# Varying a minibinder against dihydroneopterin aldolase

The target is bacterial dihydroneopterin aldolase: MTSTSGQQILTLTGLRFDASLGILAHEKQEPQPIQVDAELNLGPQPLAPRDDDILHVLDYRKVRQIIIDECTSEHVNLLESLIGKLAQRLLQLPGVRGVRVKIAKLEIFDDCEVAIRIETGQW

The starting binder has 64 residues: DDDDEDDYIRWEYFLKSKDGKVARFVRITSANAEESDVISAISFTFLGRTFTLYVSPKSLALPV

Modelled complex:
């Protein structure tokens, strides 16, 4: 028997959109493409939702929209600030016990991507 | 609810080249840490470029 048996994790992978982010001159002039990946630890959950009812599960469409809204509502200078605010927002969702988020700047340089991944809460 | 564990934040910083080379930094901070005047910088080199991250105990970063 393991300590992690029965945990349910909601995963969103490969969410791409343009965001106003960064302190470099070209970053302040126009949005850049980012990718967000997120995992939400929902803890022990029934194998199936009671009564097959969306009201008993965290709606991944709402999670997706929160991610987009948080990343696009205003210009953010630091990727650390953006990912920290996003992780806090996701951790506040009902039933969420832990958050892992990764945000990558896909085109900041012509030869590499830059990303930050944060893990907080229970895992 | 008497829980004596502090909340911690694990930060991973990645640089990934087109040919798959990766530079990775890991930093752990307390979510409940007090603000501090101490600012630290982590500098590293990847693909011939120098990258600098500015950090504090509360994970506040200043612009480069």
């Amino acid at each position: 028997m393991t300590s992690t048996s029965g945990q349910q994790i909601l995963t969103l992978t490969g969410l791409r959109f343009d965001a106003s982010l960064g302190i470099l001159a070209h970053e302040k002039q126009e949005p850049q493409p980012i990718q967000v990946d997120a995992e939400l630890n929902l803890g022990p959950q029934p194998l199936a939702p009671r009564d097959d009812d969306i009201l008993h599960v965290l709606d991944y469409r709402k999670v997706r929209q929160i991610i987009i809204d948080e990343c696009t509502s205003e210009h953010v200078n630091l990727l650390e600030s953006l990912i920290g605010k996003l992780a806090q927002r996701l951790l506040q969702l009902p039933g969420v016990r832990g958050v892992r988020v990764k945000i990558a700047k896909l085109e900041i340089f012509d030869d590499c991507e830059v990303a930050i991944r944060i893990e907080t809460g229970q895992w | 609810d008497d829980d004596d564990e502090d909340d911690y934040i694990r930060w991973e910083y990645f640089l990934k080249s087109k040919d798959g080379k990766v530079a990775r930094f890991v930093r752990i901070t307390s979510a409940n840490a007090e603000e501090s005047d101490v600012i630290s910088a982590i500098s590293f080199t990847f693909l011939g470029r120098t990258f600098t991250l500015y950090v504090s105990p509360k994970s506040l970063a200043l612009p480069v």

Every structure and binding outcome here is computed, and none has been measured.

The binder's first strand pairs with a target strand through backbone hydrogen bonds to target Glu113, Ala115, Arg117 and Glu119. Strand side chains alternate between two faces, so binder Ile9, Trp11, Tyr13 and Leu15 meet a largely nonpolar surface including target Val114, Ile116 and Ile118, while binder Glu12 and Phe14 face target Arg117. Binder Lys18, Leu47, Arg49 and Phe51 meet the target's Phe109–Asp111 loop.

Each mutant is compared with its parent, the best design so far.

## I9N/E12W/F14Y/L53N

Binder Ile9 packs against target Ile118, Glu12 forms a salt bridge with target Arg117, Phe14 covers target Ala115 and Arg117, and Leu53 grazes target Glu80. In this binder, the edits reduce predicted binding. No reliable complex emerges, perhaps because nonpolar packing and a charge pair disappear together.

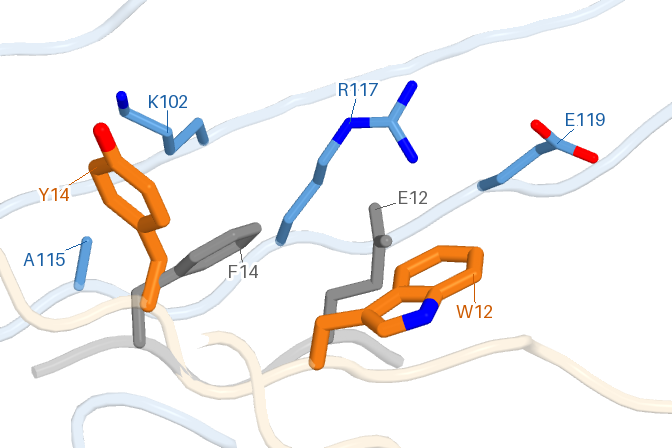
F14Y and E12W (old side chains gray, new orange) beside target Lys102, Ala115, Arg117 and Glu119 (blue). In every panel, a dashed line is a polar contact in that particular model; the discussion ignores those that don't recur across predictions.

## S17L/K18Q/R49Y/L62G

Binder Lys18 hydrogen-bonds to the target loop, Arg49 pairs with target Asp111, Ser17 lies close by, and Leu62 has no lasting contact. With these edits, the binder is predicted to hold the target less firmly. Its placement is uncertain, plausibly because an acidic loop loses two positive partners.

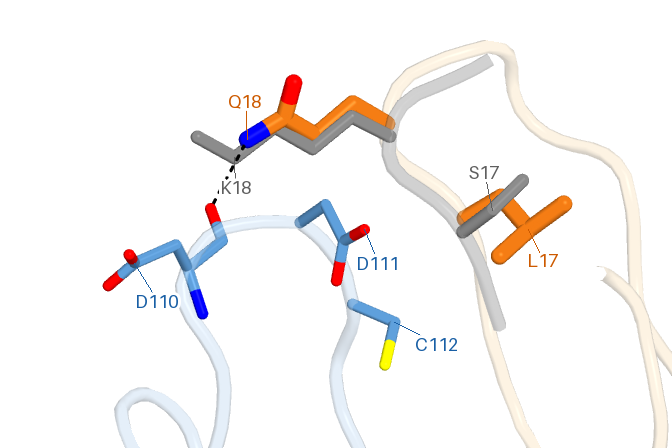
K18Q and S17L beside target Asp110, Asp111 and Cys112.

## S17N/F46Y/V64N

Binder Ser17 brushes target Asp111 and Cys112, Phe46 brushes the same cysteine, and Val64 has no regular partner. This mutant's predicted affinity sinks below the parent's. It finds no dependable pose, which such light contacts do not explain.

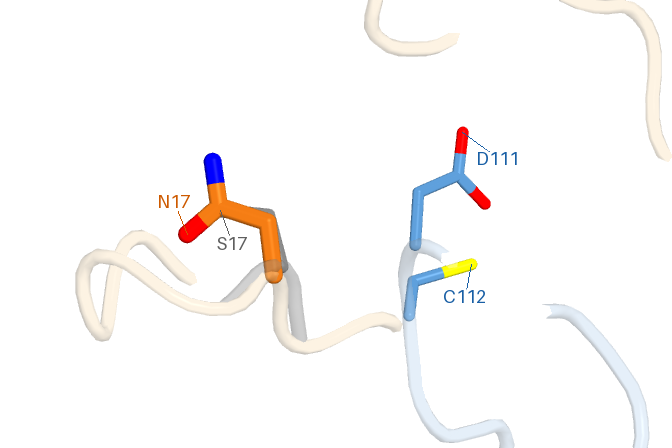
S17N beside target Asp111 and Cys112.

## Y13L

Binder Tyr13, midway along the pairing strand, rests against target Glu80 and Ile116. In this binder, Y13L greatly boosts predicted binding, and the mutant becomes the parent. Leucine keeps only the Ile116 packing, while binder Val64 gains target Phe109. A smaller nonpolar side chain may let this particular binder settle better.

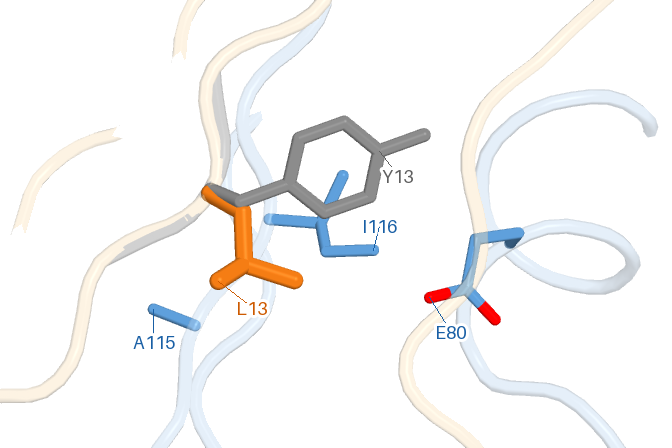
Y13L beside target Glu80, Ala115 and Ile116.

## E12Q/K18Y/F46W/L47Q

Binder Glu12 pairs with target Arg117, while binder Lys18, Phe46 and Leu47 gather around target Asp110–Cys112. With these edits, the modelled binder holds the target far less firmly. No convincing pose remains; lost charges and added bulk near the loop could both contribute.

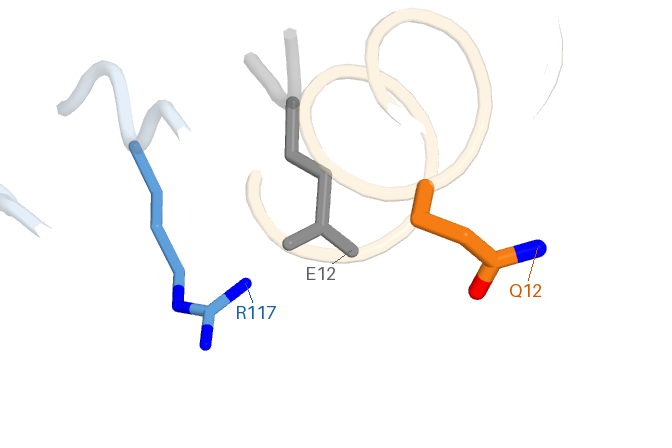
E12Q beside target Arg117, with the mutant laid onto the parent's pose.

## L62H

Binder Leu62, in the tail, now hydrogen-bonds to target Glu80 through its backbone. The mutant's computed affinity sinks far below the parent's. Histidine makes no lasting contact, binder Ala61 leaves target Glu80, and binder Phe14 shifts its packing from target Ala115 to Lys102. Leucine may help position the tail's backbone.

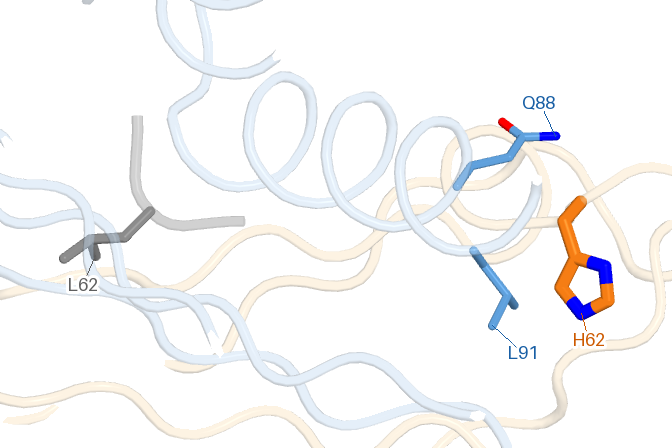
L62H with target Gln88 and Leu91, the parent laid onto the new pose.

## F14E/R24A/L60M/A61V

Binder Phe14 packs against target Ala115 and Ala61 against target Glu80; Leu60 grazes the target and Arg24 has no stable contact. In this binder, the edits reduce predicted binding. Salt bridges form from binder Glu14 to target Lys102 and binder Arg10 to target Glu119, but binder Leu47 leaves target Cys112. The new charge pairs may not repay the lost packing.

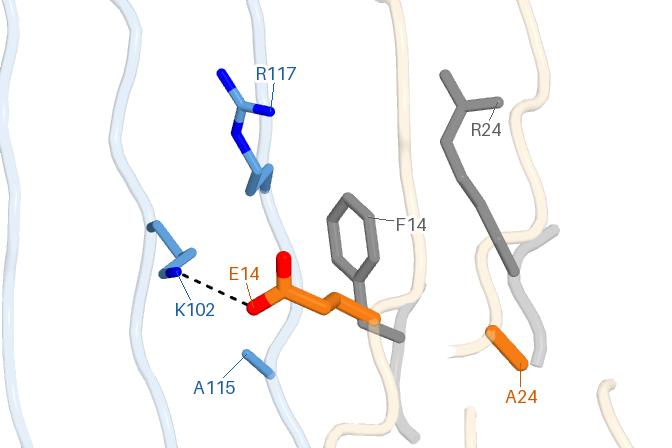
F14E and R24A with target Lys102, Ala115 and Arg117.

## F51I

Binder Phe51, on the fourth strand, lies against target Phe109. With F51I, the binder is expected to hold the target less firmly. Isoleucine loses that contact, although binder Phe46 gains target Cys112. The shorter, branched side chain probably lacks the ring's reach.

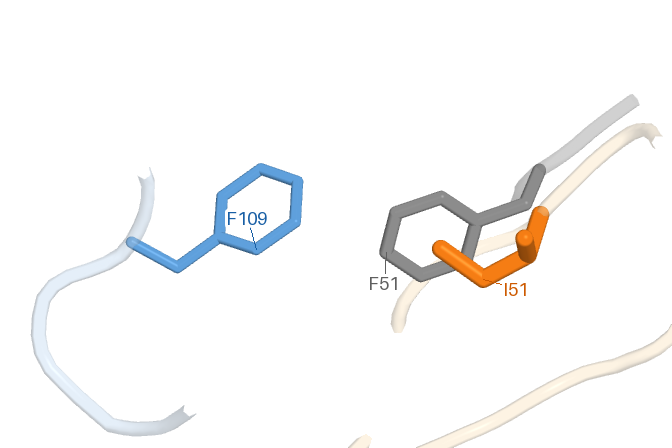
F51I beside target Phe109.

## L13I/F14I/L60P

Binder Leu13 and Phe14 pack against target Ile116 and Ala115 respectively, and binder Leu60 skims target Glu80 and Ile116. This mutant's predicted affinity rises above the parent's, so all three edits carry forward. Packing actually thins, though binder Ile14 keeps the backbone bond. Contacts do not explain the gain; strand-favoring isoleucines or a stiffening proline might.

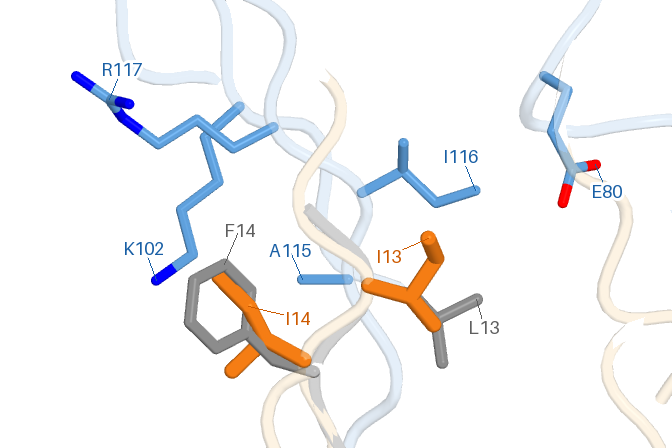
F14I and L13I beside target Glu80, Lys102, Ala115, Ile116 and Arg117.

## K18S/F51L/P60R

Binder Lys18 engages target Asp110 and Asp111, Phe51 meets target Phe109, and Pro60 brushes target Glu80. In this binder, the edits sharply reduce predicted binding. Serine keeps only the backbone bond to target Asp111, and the other two positions disengage. Binder Arg49 also loses target Asp110, and binder Leu62 loses target Glu80, suggesting that loop and tail contacts both loosen.

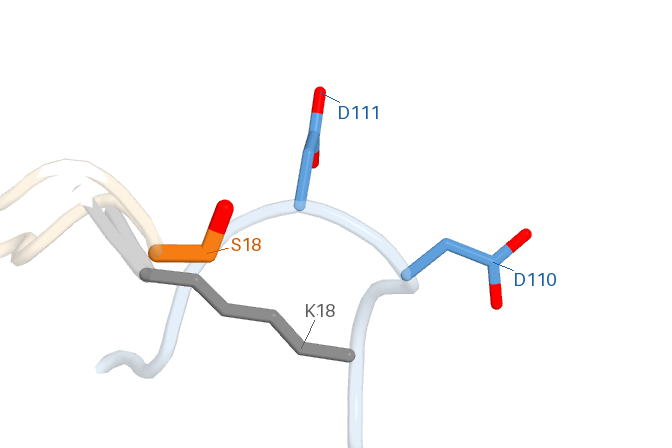
K18S beside target Asp110 and Asp111.

## I14E/I39V/K58N/A61T

Binder Ile14 bonds to the backbone of target Ala115, Ala61 grazes target Glu80, and binder Ile39 and Lys58 lack regular contacts. With these edits, the modelled binder holds the target about as firmly, and the parent stays. Glutamate pairs with target Lys102, threonine meets target Leu78 and Glu80, and binder Val64 reaches target Ile108. Extra contacts need not improve a prediction.

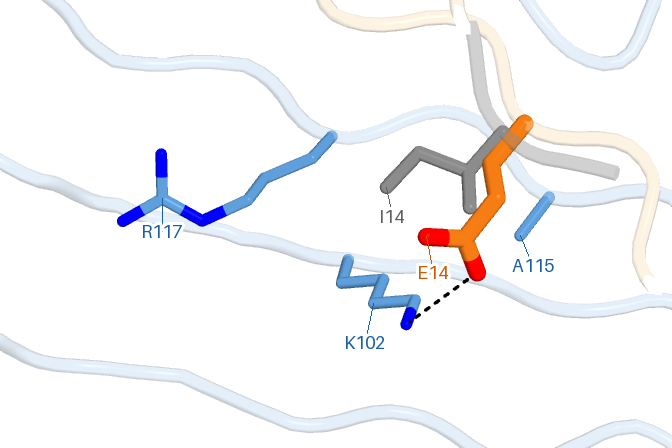
I14E beside target Lys102, Ala115 and Arg117.

## I13N/S17E/R49E/V64I

Binder Arg49 lies against target Phe109 and pairs with target Asp110 and Asp111; binder Ile13, Ser17 and Val64 make glancing contacts. This mutant's computed affinity falls far below the parent's. No trustworthy pose results, plausibly because the new glutamates repel the acidic loop and asparagine suits the nonpolar face poorly.

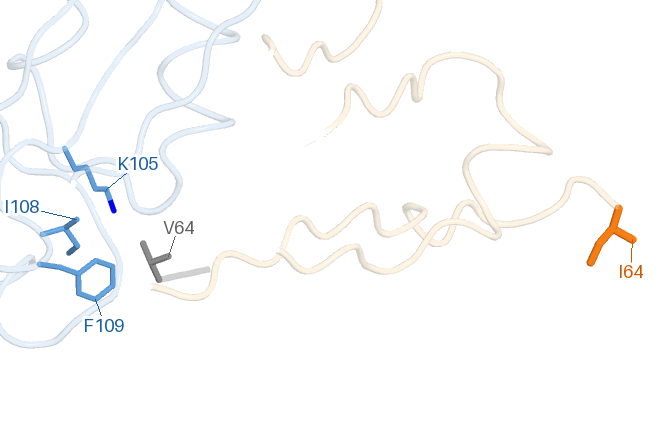
V64I beside target Lys105, Ile108 and Phe109, with the mutant laid onto the parent's pose.

## I13Y

Binder Ile13 only skims target Ala115 and Ile116. In this binder, I13Y leaves predicted binding about the same and is not kept. Tyrosine packs against target Glu80 and Ile116 and hydrogen-bonds to the glutamate. The cost of stripping water from these polar groups may offset the gain.

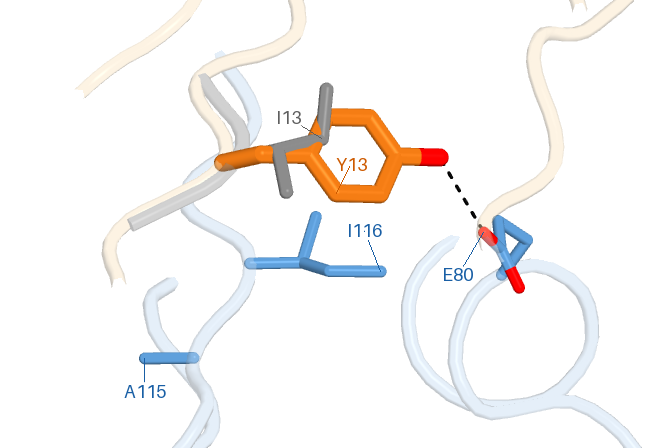
I13Y beside target Glu80, Ala115 and Ile116.

## I13Y/I14F/S43P/A61T

Binder Ile13 and Ala61 touch the target lightly, Ile14 offers only its backbone bond, and Ser43 has no steady partner. With these edits, the binder is predicted to hold the target more firmly and becomes the parent. Tyrosine again engages target Glu80 and Ile116, phenylalanine covers target Lys102 and Ala115, threonine meets target Leu78, and binder Val64 gains target Ile108. Since I13Y alone is neutral, the gain probably needs at least one companion edit.

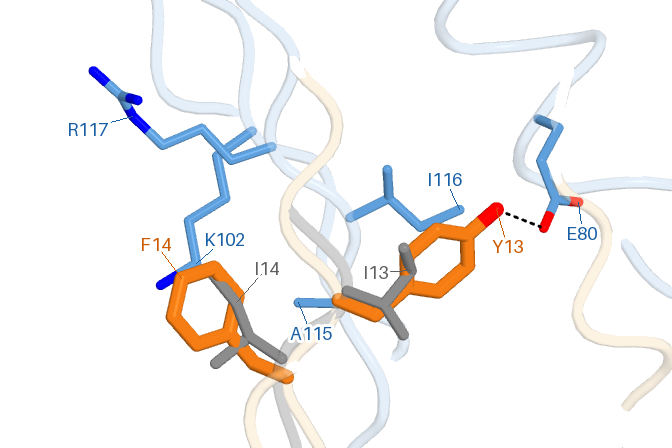
I14F and I13Y beside target Glu80, Lys102, Ala115, Ile116 and Arg117.

## F14Y/S59E/V64A

Binder Phe14 covers target Lys102 and Ala115, Ser59 brushes target Glu80, and Val64 holds target Lys105 and Ile108. This mutant's predicted affinity drops far below the parent's. Tyrosine trades target Lys102 for Arg117, alanine loses both of valine's contacts, and binder Trp11 leaves target Ile116. A released tail, or glutamate near target Glu80, may be responsible.

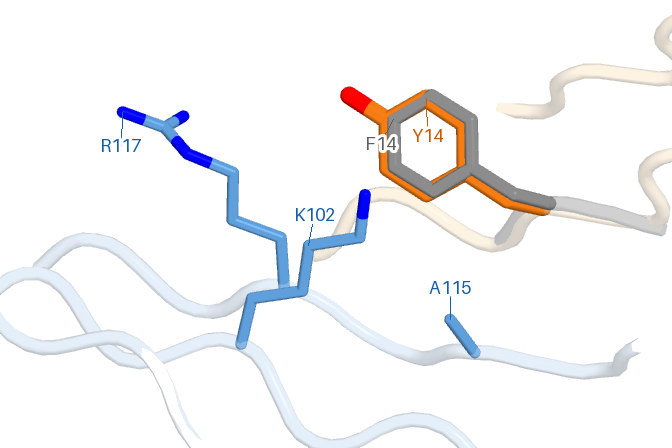
F14Y beside target Lys102, Ala115 and Arg117.

## E12D/F14V/K16R

Binder Glu12, Phe14 and Lys16 all make strand-pairing bonds, and the first two add side-chain contacts. In this binder, the edits do not appreciably alter predicted binding, so the parent stays. The backbone bonds survive, but those side-chain contacts vanish and arginine sits near positively charged target Lys102. This face seems to rely mainly on its backbone.

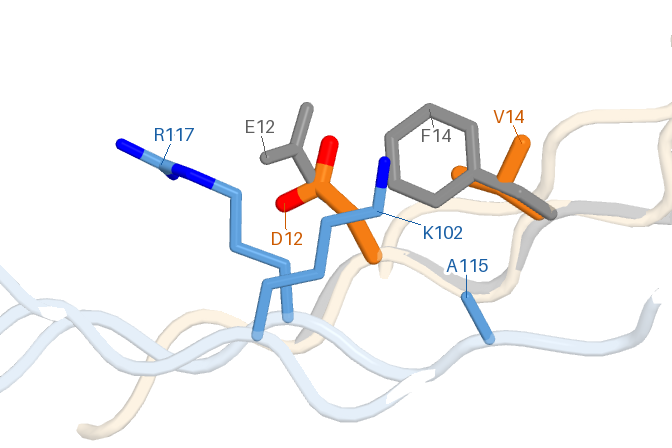
F14V and E12D beside target Lys102, Ala115 and Arg117.

## E12D/Y13R/F14L

Binder Glu12, Tyr13 and Phe14 lie along target Ala115–Arg117, with the tyrosine also bonding to target Glu80. With these edits, the modelled binder holds the target far less firmly. It cannot be placed reliably. E12D is tolerated in the previous mutant and position 14 accepts varied residues, so suspicion falls on arginine beside nonpolar target Ile116.

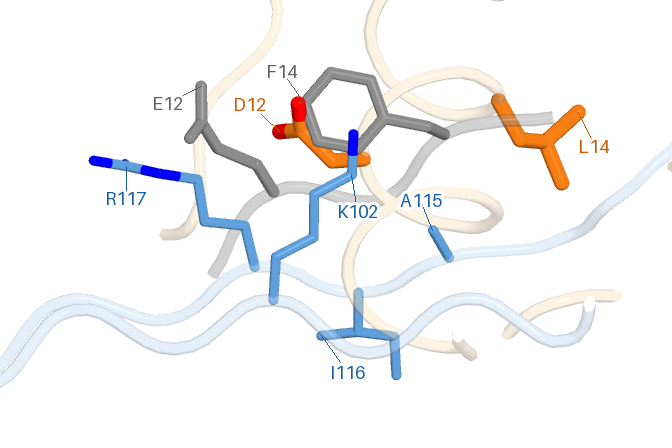
F14L and E12D beside target Lys102, Ala115, Ile116 and Arg117, with the mutant laid onto the parent's pose.

## I9V/R10K/F14G/V64R

Binder Ile9, Arg10 and Phe14 line the target strand, while Val64 ties the tail to target Lys105 and Ile108. This mutant's computed affinity sinks far below the parent's. Strand pairing persists, but glycine offers no packing and binder Arg64 switches to target Glu80. Binder Tyr13 loses its bond to that glutamate, Thr61 leaves target Leu78, and Arg49 loses target Asp110. A redirected tail and a floppier strand could both matter.

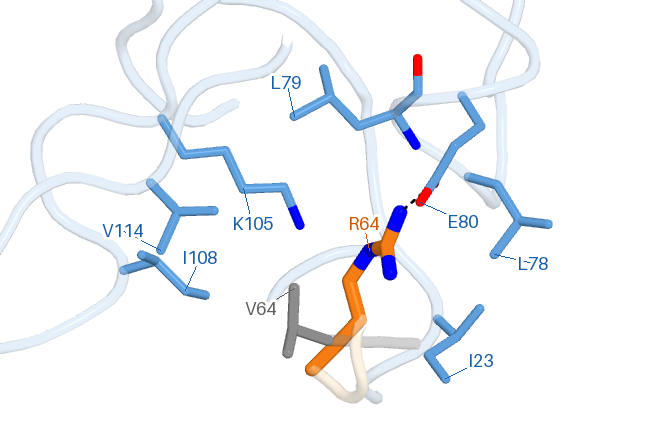
V64R with target Ile23, Leu78, Leu79, Glu80, Lys105, Ile108 and Val114.

## K58N

Binder Lys58 sits in a loop without lasting target contact. In this binder, K58N greatly reduces predicted binding. Asparagine has no partner either, yet binder Tyr13 and Val64 lose their hydrogen bonds and Thr61 leaves target Leu78. The effect seems indirect and context-dependent, since an earlier combination containing K58N is neutral.

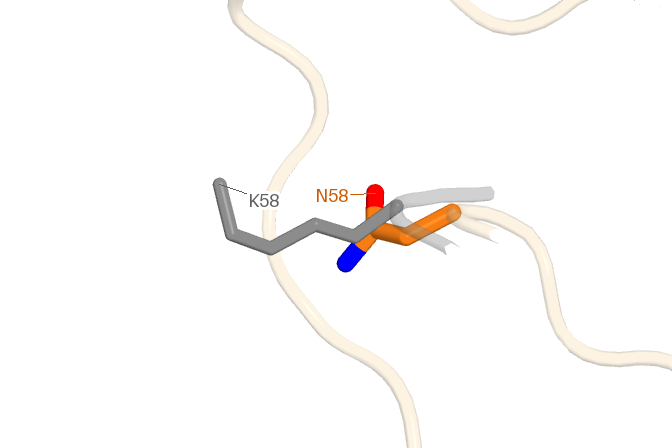
K58N, with no target residue near enough to draw.

## The best design and what the target wants

The best design comes from the I13Y/I14F/S43P/A61T mutant: DDDDEDDYIRWEYFLKSKDGKVARFVRITSANAEESDVISAIPFTFLGRTFTLYVSPKSPTLPV

Its predicted binding is far better than the start's. Positions 13 and 14 have returned to their original residues, so the net change is just S43P/L60P/A61T, all outside the pairing strand.

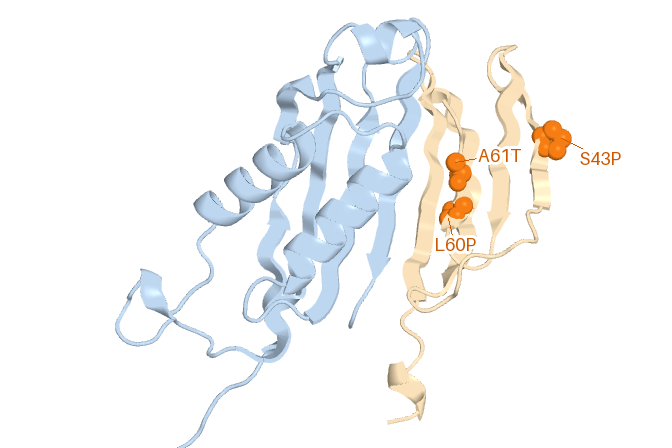
The final complex, with the target pale blue, the binder pale orange and side chains that differ from the start as orange spheres.

The predictions favor a binder strand whose positions 10, 12, 14 and 16 pair with the target's backbone. On its other face, nonpolar or aromatic residues at 9, 11, 13 and 15 cover target Val114, Ile116 and Ile118. Leucine, isoleucine or tyrosine can serve at 13, depending on context, whereas mutants carrying asparagine or arginine there fare badly. Position 14 is more permissive.

At the target's acidic loop, they favor positive residues at binder 18 and 49, nonpolar ones at 46 and 47, and phenylalanine at 51 to reach target Phe109. In the favored tail, which follows Pro60, binder Thr61, Leu62 and Val64 meet target Leu78, Glu80 and Ile108 respectively.

They argue against removing positive charge near the acidic loop or replacing binder Val64, though that evidence comes from combined edits. Single edits warn against isoleucine at 51, histidine at 62 and asparagine at 58: even a side chain that makes no steady contact may help position those that do.